Researcher: The target is a DUF306 domain-containing protein from Ascidiaceihabitans: MKYLAFVLAFYATACTSDDVSQYDSTADTVWTLVTLDGTPFPAKATLTFPTSGQLAGRAPCNAYRAEQTAPYPAFAAGPILSTKAACPNLPLEQRYLKALGEVTHADITKTTLILTSTNGRTLQFKPDD

The starting nanobody, numbered sequentially along its chain, is: DVQLVESGGGLVNPGGSLRLSCAASGRTFSIYYMGWFRQAPGKEREFVVAISRDGIAYDAVSLEGRFTISRDNAKNTVYLQINSLRPEDTAVYYCASTEEGIVFLLARPEYWDYWGQGTLVTVSS

The predicted pose of the binder on its target:
């Protein structure tokens, strides 16, 4: 029954418009990873919010995307889907994408994006030049 | 309307490998995205992998690349190769198909139009 199936979905749909993408003041911002857990990240990784409820980017080897519908300042990537190219930086890509799946909080300004978890995980980004 | 029938499930040892098959019948197979989901006891159905009509694969990153999808359009069949099996891989594995390729939605079970009956994979502990 459509009616029964949508009771919870109506509340979920109403929450999607207030996610981190609404606080990315330019929808064009490409966020480039600077540090992972306080350590400079030695490969290129990017994160974007192309529309409400979505995230996407380039990890060191692959394109990736996920849903992100948690209301700001909460952050919760859904299942992260990626293409399957192999390249020398695959271990770094796996570390980045695992960390991205674990973070639960976002702090975004015009010049920084910081994603953290309660257990000390930290991703720090800056806008791409 | 499309009918999907999985096969190849069974009991395997940890560290082993298993290949599942999904035979499709009915409408033109080549227009579908094909995918695999799994459901462990007491858990919700979880996206595993998908493959576009043109052969582009999409992995669930959390599964660490241990699951490889392929398709053979001439045989109307999609495969799932599972390597380095772990006890937590124990689940019923479902084949699914959909015509639309909205990649952001592939992880949602409700996005998929047609489903097989599932095949049980048990990894001994």
């Amino acid at each position: 029954m459509k009616y029964l199936a949508f009771v919870l979905a109506f509340y979920a749909t109403a929450c999607t418009s207030d996610d981190v993408s609404q606080y990315d003041s330019t929808a064009d911002t490409v966020w480039t990873l600077v540090t992972l857990d306080g350590t400079p990240f030695p490969a290129k990784a990017t994160l974007t919010f192309p529309t409400s409820g979505q995230l996407a980017g380039r990890a060191p080897c692959n394109a990736y995307r996920a849903e992100q519908t948690a209301p700001y300042p909460a952050f919760a990537a859904g299942p992260i889907l990626s293409t399957k190219a192999a390249c020398p930086n695959l271990p770094l890509e796996q570390r980045y994408l695992k960390a991205l799946g674990e973070v639960t909080h976002a702090d975004i300004t015009k010049t920084t994006l910081i994603l953290t978890s309660t257990n000390g995980r930290t991703l720090q980004f800056k806008p791409d030049d | 309307d499309v009918q999907l029938v999985e096969s190849g499930g069974g009991l395997v040892n940890p560290g082993g490998s298993l290949r599942l098959s999904c035979a499709a019948s009915g409408r033109t197979f080549s227009i579908y995205y094909m995918g695999w989901f799994r459901q462990a006891p007491g858990k919700e159905r979880e996206f595993v992998v998908a493959i576009s009509r043109d052969g582009i694969a999409y992995d669930a990153v959390s599964l660490e690349g241990r699951f490889t999808i392929s398709r053979d359009n001439a045989k109307n069949t999609v495969y799932l190769q599972i390597n380095s099996l772990r006890p937590e891989d124990t689940a019923v594995y479902y084949c699914a198909s959909t015509e639309e390729g909205i990649v952001f939605l592939l992880a949602r079970p409700e996005y998929w139009d047609y489903w097989g009956q599932g095949t049980l994979v048990t990894v001994s502990s």

Modeller: All structures and outcomes here are computed from models of the interface, not measured.

Researcher: Binder Ala57, in CDR2, rests against target Lys84. How would you characterise the impact of A57E on the bound state?

Modeller: It is predicted to be stabilised, and this mutant becomes the current lead. Glu57 keeps the contact and adds a salt bridge to that lysine. Pairing the charges, which alanine cannot do, probably explains the gain.

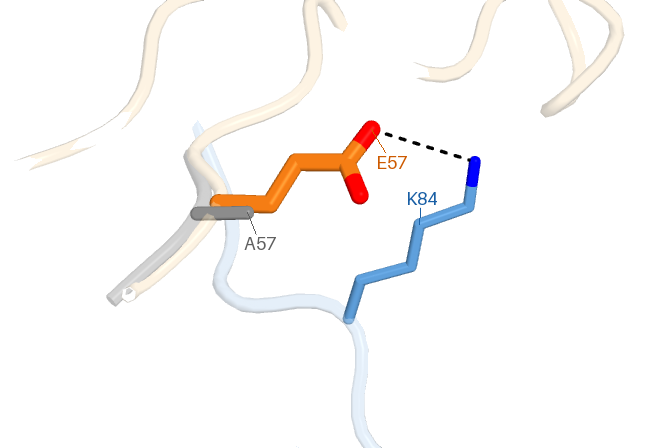
A57E beside target Lys84, with the old side chain gray, the new one orange and target residues blue. Here and below, any dashes link polar atoms that lie close in one sampled model; the text goes by what most predictions agree on, which may be fewer bonds.

Researcher: In CDR3, binder Arg108 forms a salt bridge with target Glu67. What does R108Q do to the strength of the complex?

Modeller: It weakens it in the prediction, so Arg108 stays. Gln108 still touches the glutamate and hydrogen-bonds to it, but a neutral amide seems a poor replacement for a positive charge.

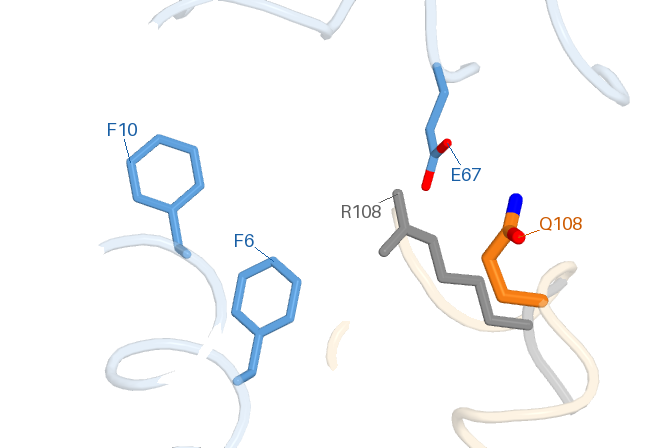
R108Q with target Phe6, Phe10 and Glu67.

Researcher: Also in CDR3, Ile102 has no consistent target contact, while Phe104 lies against target Gln54, Arg65 and Ala66. How does I102Y/F104W compare with the current lead?

Modeller: It probably matches the lead, and is not kept. Tyr102 reaches target Tyr3 and hydrogen-bonds to Gln54, while Trp104 covers target Gln54, Ala56 and Arg65. Binder Glu57 loses its salt bridge, however, so gains and losses may cancel.

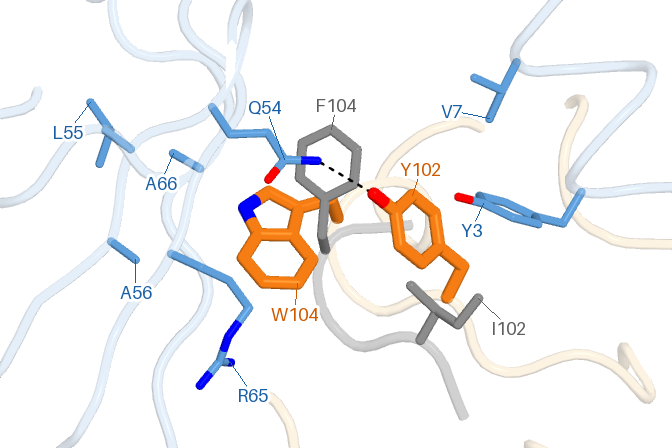
I102Y/F104W with target residues including Tyr3, Gln54, Ala56 and Arg65.

Researcher: In CDR2, Tyr58 touches target Thr83. Binder Asp59 has a backbone-to-backbone hydrogen bond with target Ser82 and a salt bridge with Lys84. Should Y58L/D59E bind worse than the current lead?

Modeller: No, it is predicted to bind better, and becomes the current lead. Leu58 still meets target Thr83. Glu59 keeps the backbone bond and lies along target Lys84, though without the salt bridge in this model. These contacts don't explain the gain, and neither substitution can be credited alone.

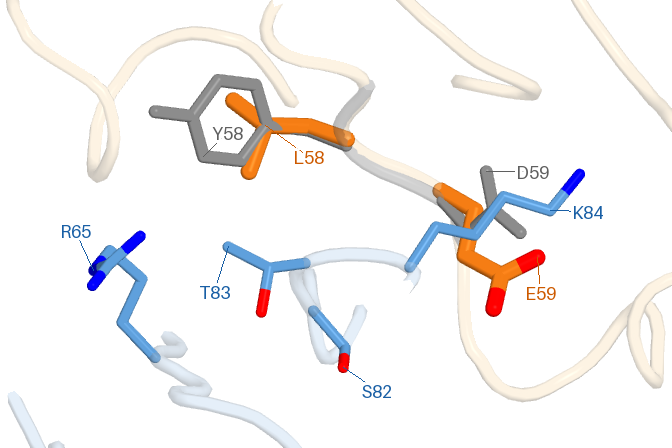
Y58L/D59E with target Arg65, Ser82, Thr83 and Lys84.

Researcher: In CDR3, Val103 leans on target Arg65, and Ala107 on target Pro79. How does V103E/A107F affect the bound state?

Modeller: The models have it destabilised, so both are dropped. Yet Glu103 forms a salt bridge with target Arg65, Phe107 spreads over target Glu67, Pro79 and Leu81, and binder Val61 reaches target Ser82. Stripping water from a charge or accommodating a large ring could cost more than these contacts return, but either substitution might be responsible.

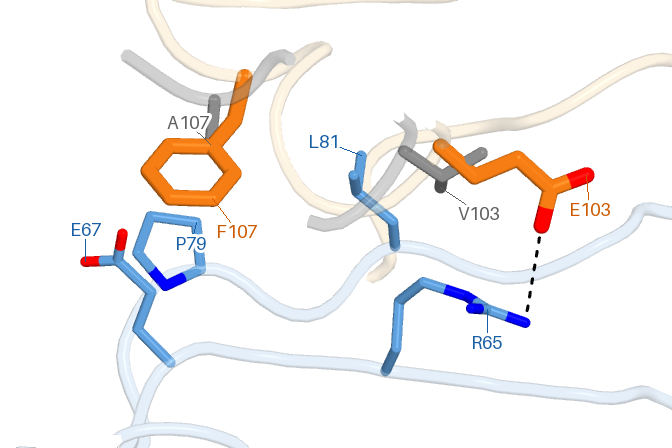
V103E/A107F with target Arg65, Glu67, Pro79 and Leu81.

Researcher: In the current lead, binder Phe104 covers target Gln54, Ala56 and Arg65. What does F104I do to the strength of the complex?

Modeller: Nothing notable is predicted, and the lead stands. Ile104 keeps target Gln54 and trades the other partners for Ala66 and Glu67. This strand surface apparently does not require an aromatic ring.

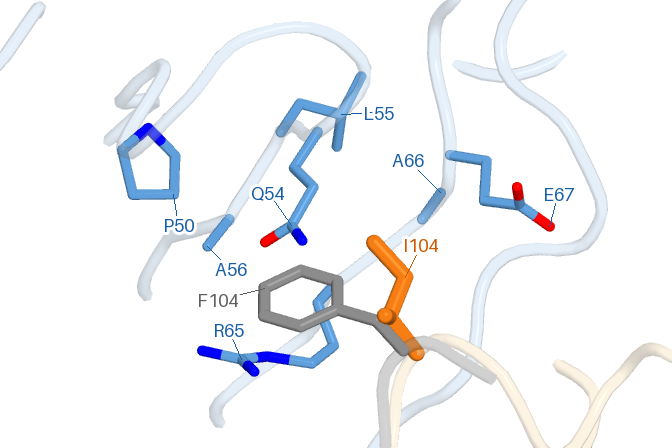
F104I with target residues including Gln54, Ala56, Arg65, Ala66 and Glu67.

Researcher: Binder Glu59 bonds to the backbone of target Ser82 and lies along Lys84, while Leu106, in CDR3, only grazes target Leu81. How does E59S/L106E measure up to the current lead?

Modeller: It probably underperforms, and is set aside. Ser59 keeps the backbone bond but loses target Lys84. Glu106 forms a salt bridge with target Arg65, and binder Leu58 moves from target Thr83 to Arg65. Removing the acid beside the lysine is a plausible cause, though the paired substitutions leave that uncertain.

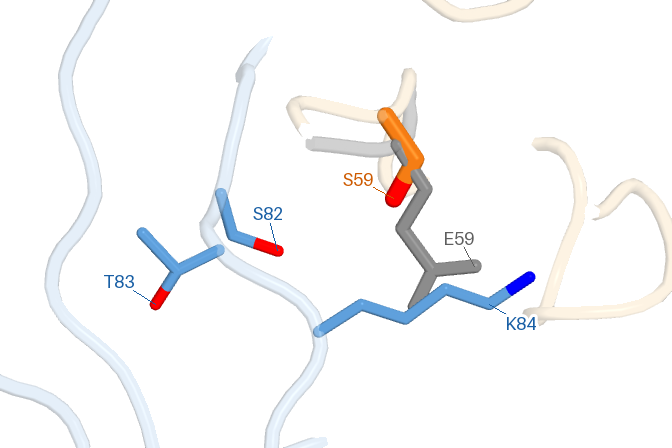
E59S with target Ser82, Thr83 and Lys84.

Researcher: Take that same Glu59, beside target Ser82 and Lys84, on its own. Should E59V bind worse than the current lead?

Modeller: Yes, far worse by prediction, so Glu59 stays. Val59 retains the backbone bond and still touches target Lys84, but binder Thr68, in the framework, loses its hydrogen bond to that lysine. A branched hydrocarbon probably spoils the polar setting around the positive charge.

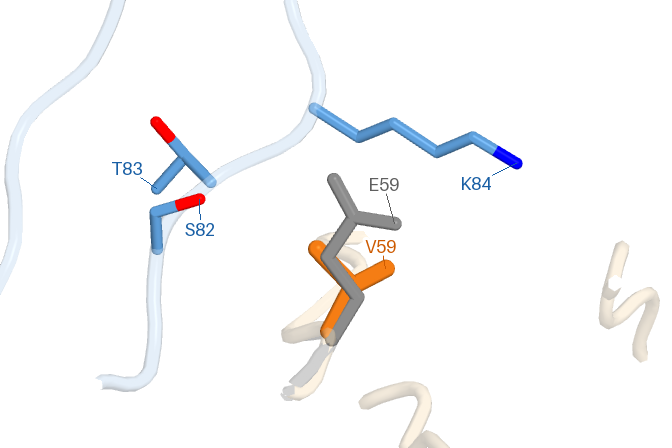
E59V with target Ser82, Thr83 and Lys84.

Researcher: Binder Val103 sits against target Arg65. What is the impact of V103Y on the bound state?

Modeller: It is essentially unaltered in the models, and valine stays. Tyr103 keeps the contact and adds hydrogen bonds to the arginine, including one involving backbone. These may do little more than replace bonds to water.

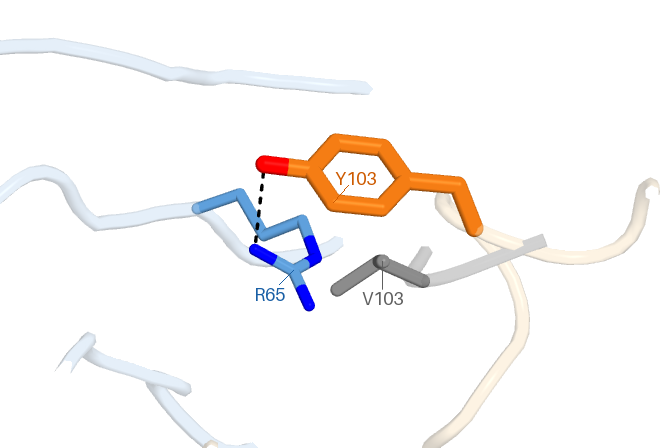
V103Y beside target Arg65.

Researcher: Binder Leu106 just brushes target Leu81. Does L106W change the strength of the complex?

Modeller: No notable change is predicted, so the lead stands. Trp106 also scarcely reaches that leucine, suggesting its bulk goes unused. Binder Leu58 picks up target Ser82, and binder Phe104 picks up target Ala66 and Glu67, without evident benefit.

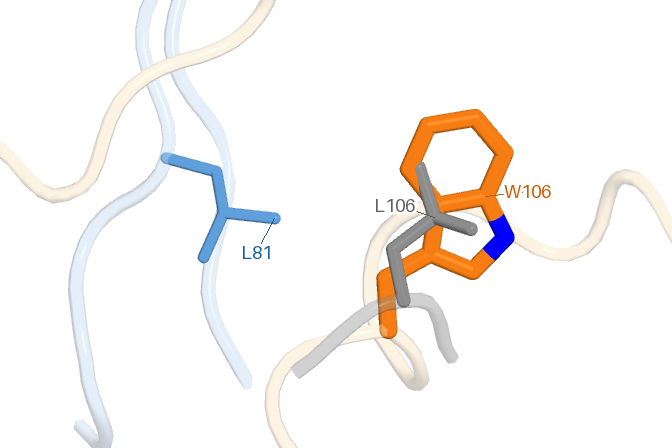
L106W near target Leu81.

Researcher: Binder Glu59 meets target Ser82 and Lys84, and binder Arg108 pairs with target Glu67. Evaluate E59V/R108G against the current lead.

Modeller: It probably underperforms, and neither substitution is kept. Val59 holds the backbone bond and the lysine contact, while Gly108 has no lasting contact with the target. Both positions lose a charge that complements the target, which likely hurts. The contacts don't explain why the drop is milder than with E59V alone.

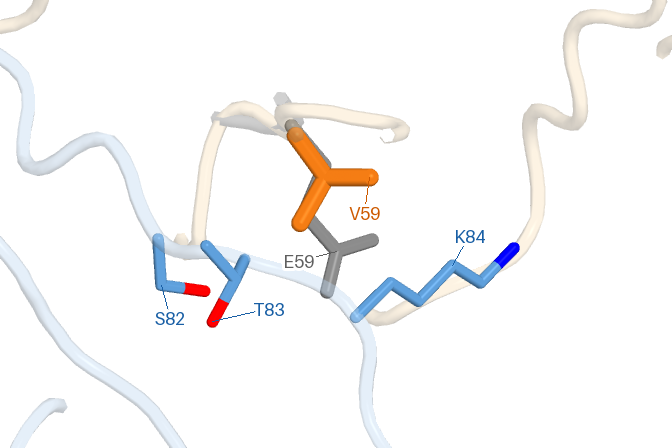
E59V with target Ser82, Thr83 and Lys84.

Researcher: Binder Leu58 rests on target Thr83. Would you expect L58G to bind worse than the current lead?

Modeller: Yes, it is predicted to be far worse, and Leu58 stays. The models cannot place this mutant reliably on the target, so its contacts are unknown. Glycine removes the side chain and frees the backbone, which could loosen CDR2 between its acidic residues.

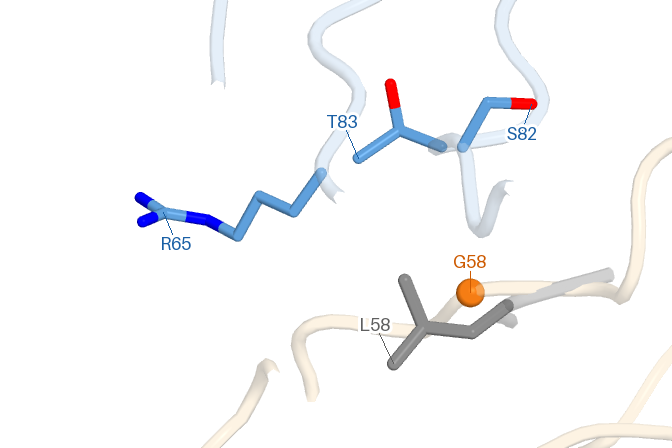
L58G with target Arg65, Ser82 and Thr83.

Researcher: Binder Glu57 has its salt bridge to target Lys84. How would you describe the effect of E57T on the bound state?

Modeller: It is destabilised in the prediction, so glutamate stays. Thr57 only skims target Ser82, Thr83 and Lys84. Like the original alanine, it is short and uncharged, which supports the idea that this position needs an acid able to reach the lysine.

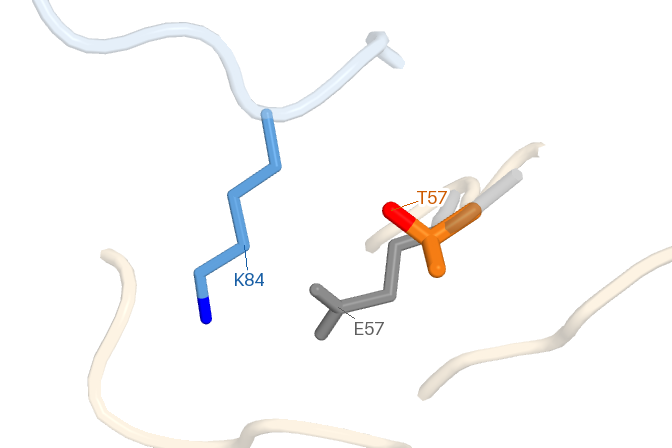
E57T beside target Lys84.

Researcher: Binder Leu58 contacts target Thr83, and binder Leu106 lightly touches target Leu81. What does L58V/L106K do to the strength of the complex?

Modeller: It is expected to weaken it, and the lead stands. The binder shifts, with Val58 now on target Leu81 and Lys106 making no persistent contact. In CDR3, Val103, Phe104 and Ala107 lose target Arg65, Gln54 and Pro79, respectively. That disruption probably explains the loss, though it cannot be pinned on either substitution.

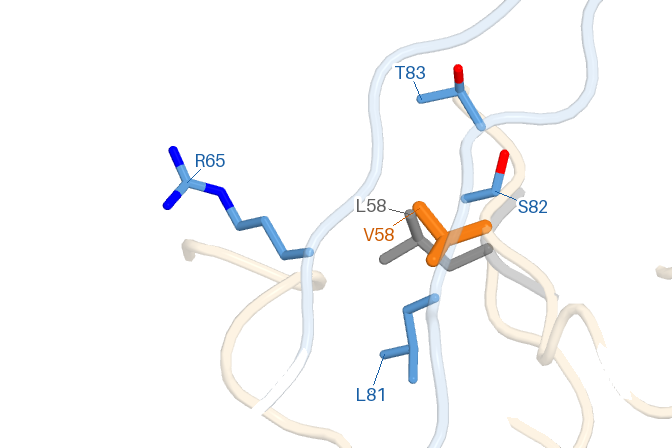
L58V with target Arg65, Leu81, Ser82 and Thr83.

Researcher: Binder Phe104 still lies over target Gln54, Ala56 and Arg65. How does F104P compare with the current lead?

Modeller: It probably outperforms it, and becomes the current lead. Pro104 meets target Gln54, Arg65, Ala66 and Glu67, and binder Val103 gains target Leu81. Isoleucine reached Ala66 and Glu67 too without helping, so the advantage may come from proline holding CDR3 in a suitable shape.

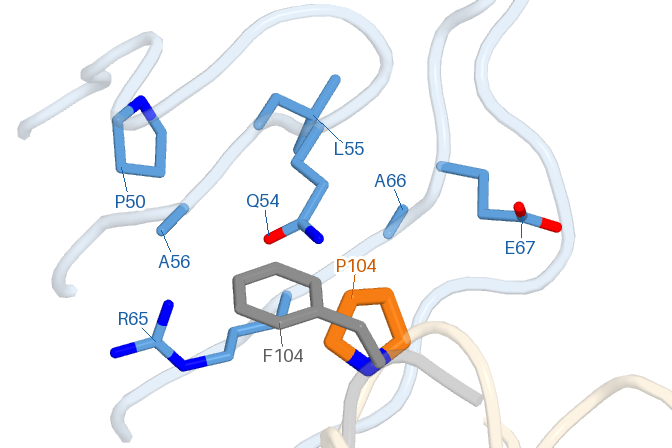
F104P with target residues including Gln54, Arg65, Ala66 and Glu67.

Researcher: Next door, binder Leu105 touches target Glu67. Should L105F bind worse than the current lead?

Modeller: No, predicted binding is about the same, and leucine stays. Phe105 touches the same glutamate and finds no new partner, so the ring seems to add nothing useful.

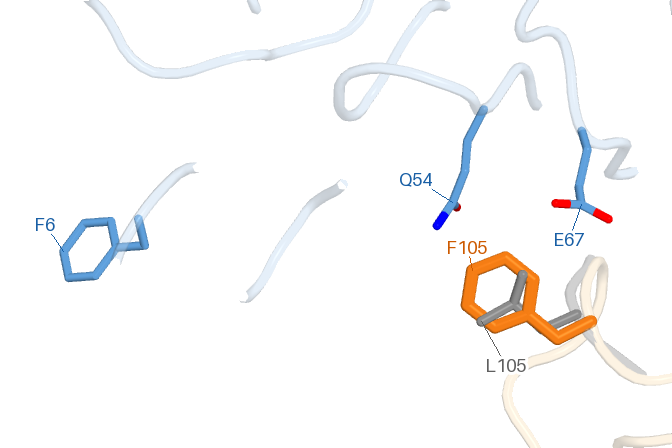
L105F with target Phe6, Gln54 and Glu67.

Researcher: With Pro104 in place, binder Leu106 still only grazes target Leu81. What impact does L106W have on the bound state now?

Modeller: It is predicted to be destabilised, so Leu106 stays. Trp106 again hardly touches the target, and binder Pro104 loses target Glu67. A stiffer loop may be less able to accommodate bulk that was tolerated alongside Phe104.

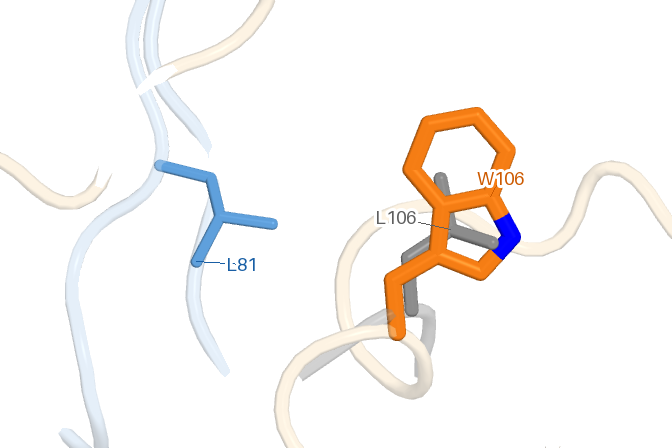
L106W near target Leu81.

Researcher: Which design comes out best overall?

Modeller: The one carrying A57E/Y58L/D59E/F104P, which is predicted to bind far better than the start and has a confidently modelled interface. Its sequence is: DVQLVESGGGLVNPGGSLRLSCAASGRTFSIYYMGWFRQAPGKEREFVVAISRDGIELEAVSLEGRFTISRDNAKNTVYLQINSLRPEDTAVYYCASTEEGIVPLLARPEYWDYWGQGTLVTVSS

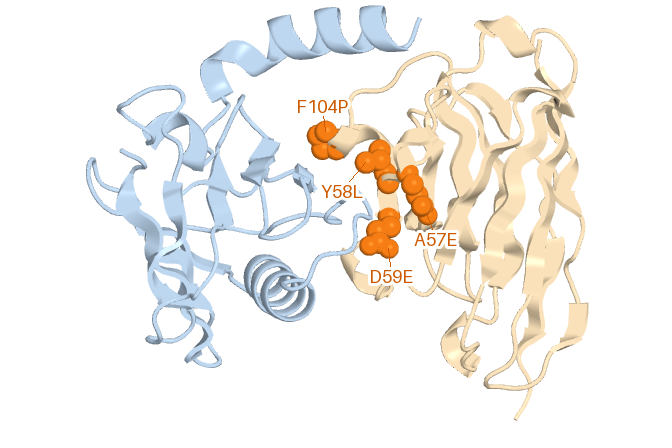
The whole final complex, with the target pale blue, the binder pale orange and side chains that differ from the start as orange spheres.

Researcher: What does this target want from a binder?

Modeller: The predictions favor acidic side chains at binder positions 57 and 59, around target Lys84. In the final model both glutamates form salt bridges with it, while binder Thr68 and the backbone of Phe67 add hydrogen bonds. Binder Glu59 and Val61 also bond backbone to backbone with Ser82 and Ile80 of the same target loop, and binder Phe47 covers target Leu81. Position 58 appears to need a substantial side chain such as leucine, perhaps to support CDR2, since it shows no direct target contact in the final model.

In CDR3, the predictions favor arginine at 108 opposite target Glu67, and proline at 104 against the target's strands. Binder Thr98, Tyr111 and Asp113 also engage target Lys2 in the final model, although no mutant probes them.

The models argue against removing the charge at binder positions 57, 59 or 108, and especially against valine at 59 or glycine at 58. Larger aromatic side chains across 102 to 107 bring no predicted gain, and neither mutant with a new salt bridge to target Arg65 improves. Tryptophan at 106 is best avoided once proline occupies 104.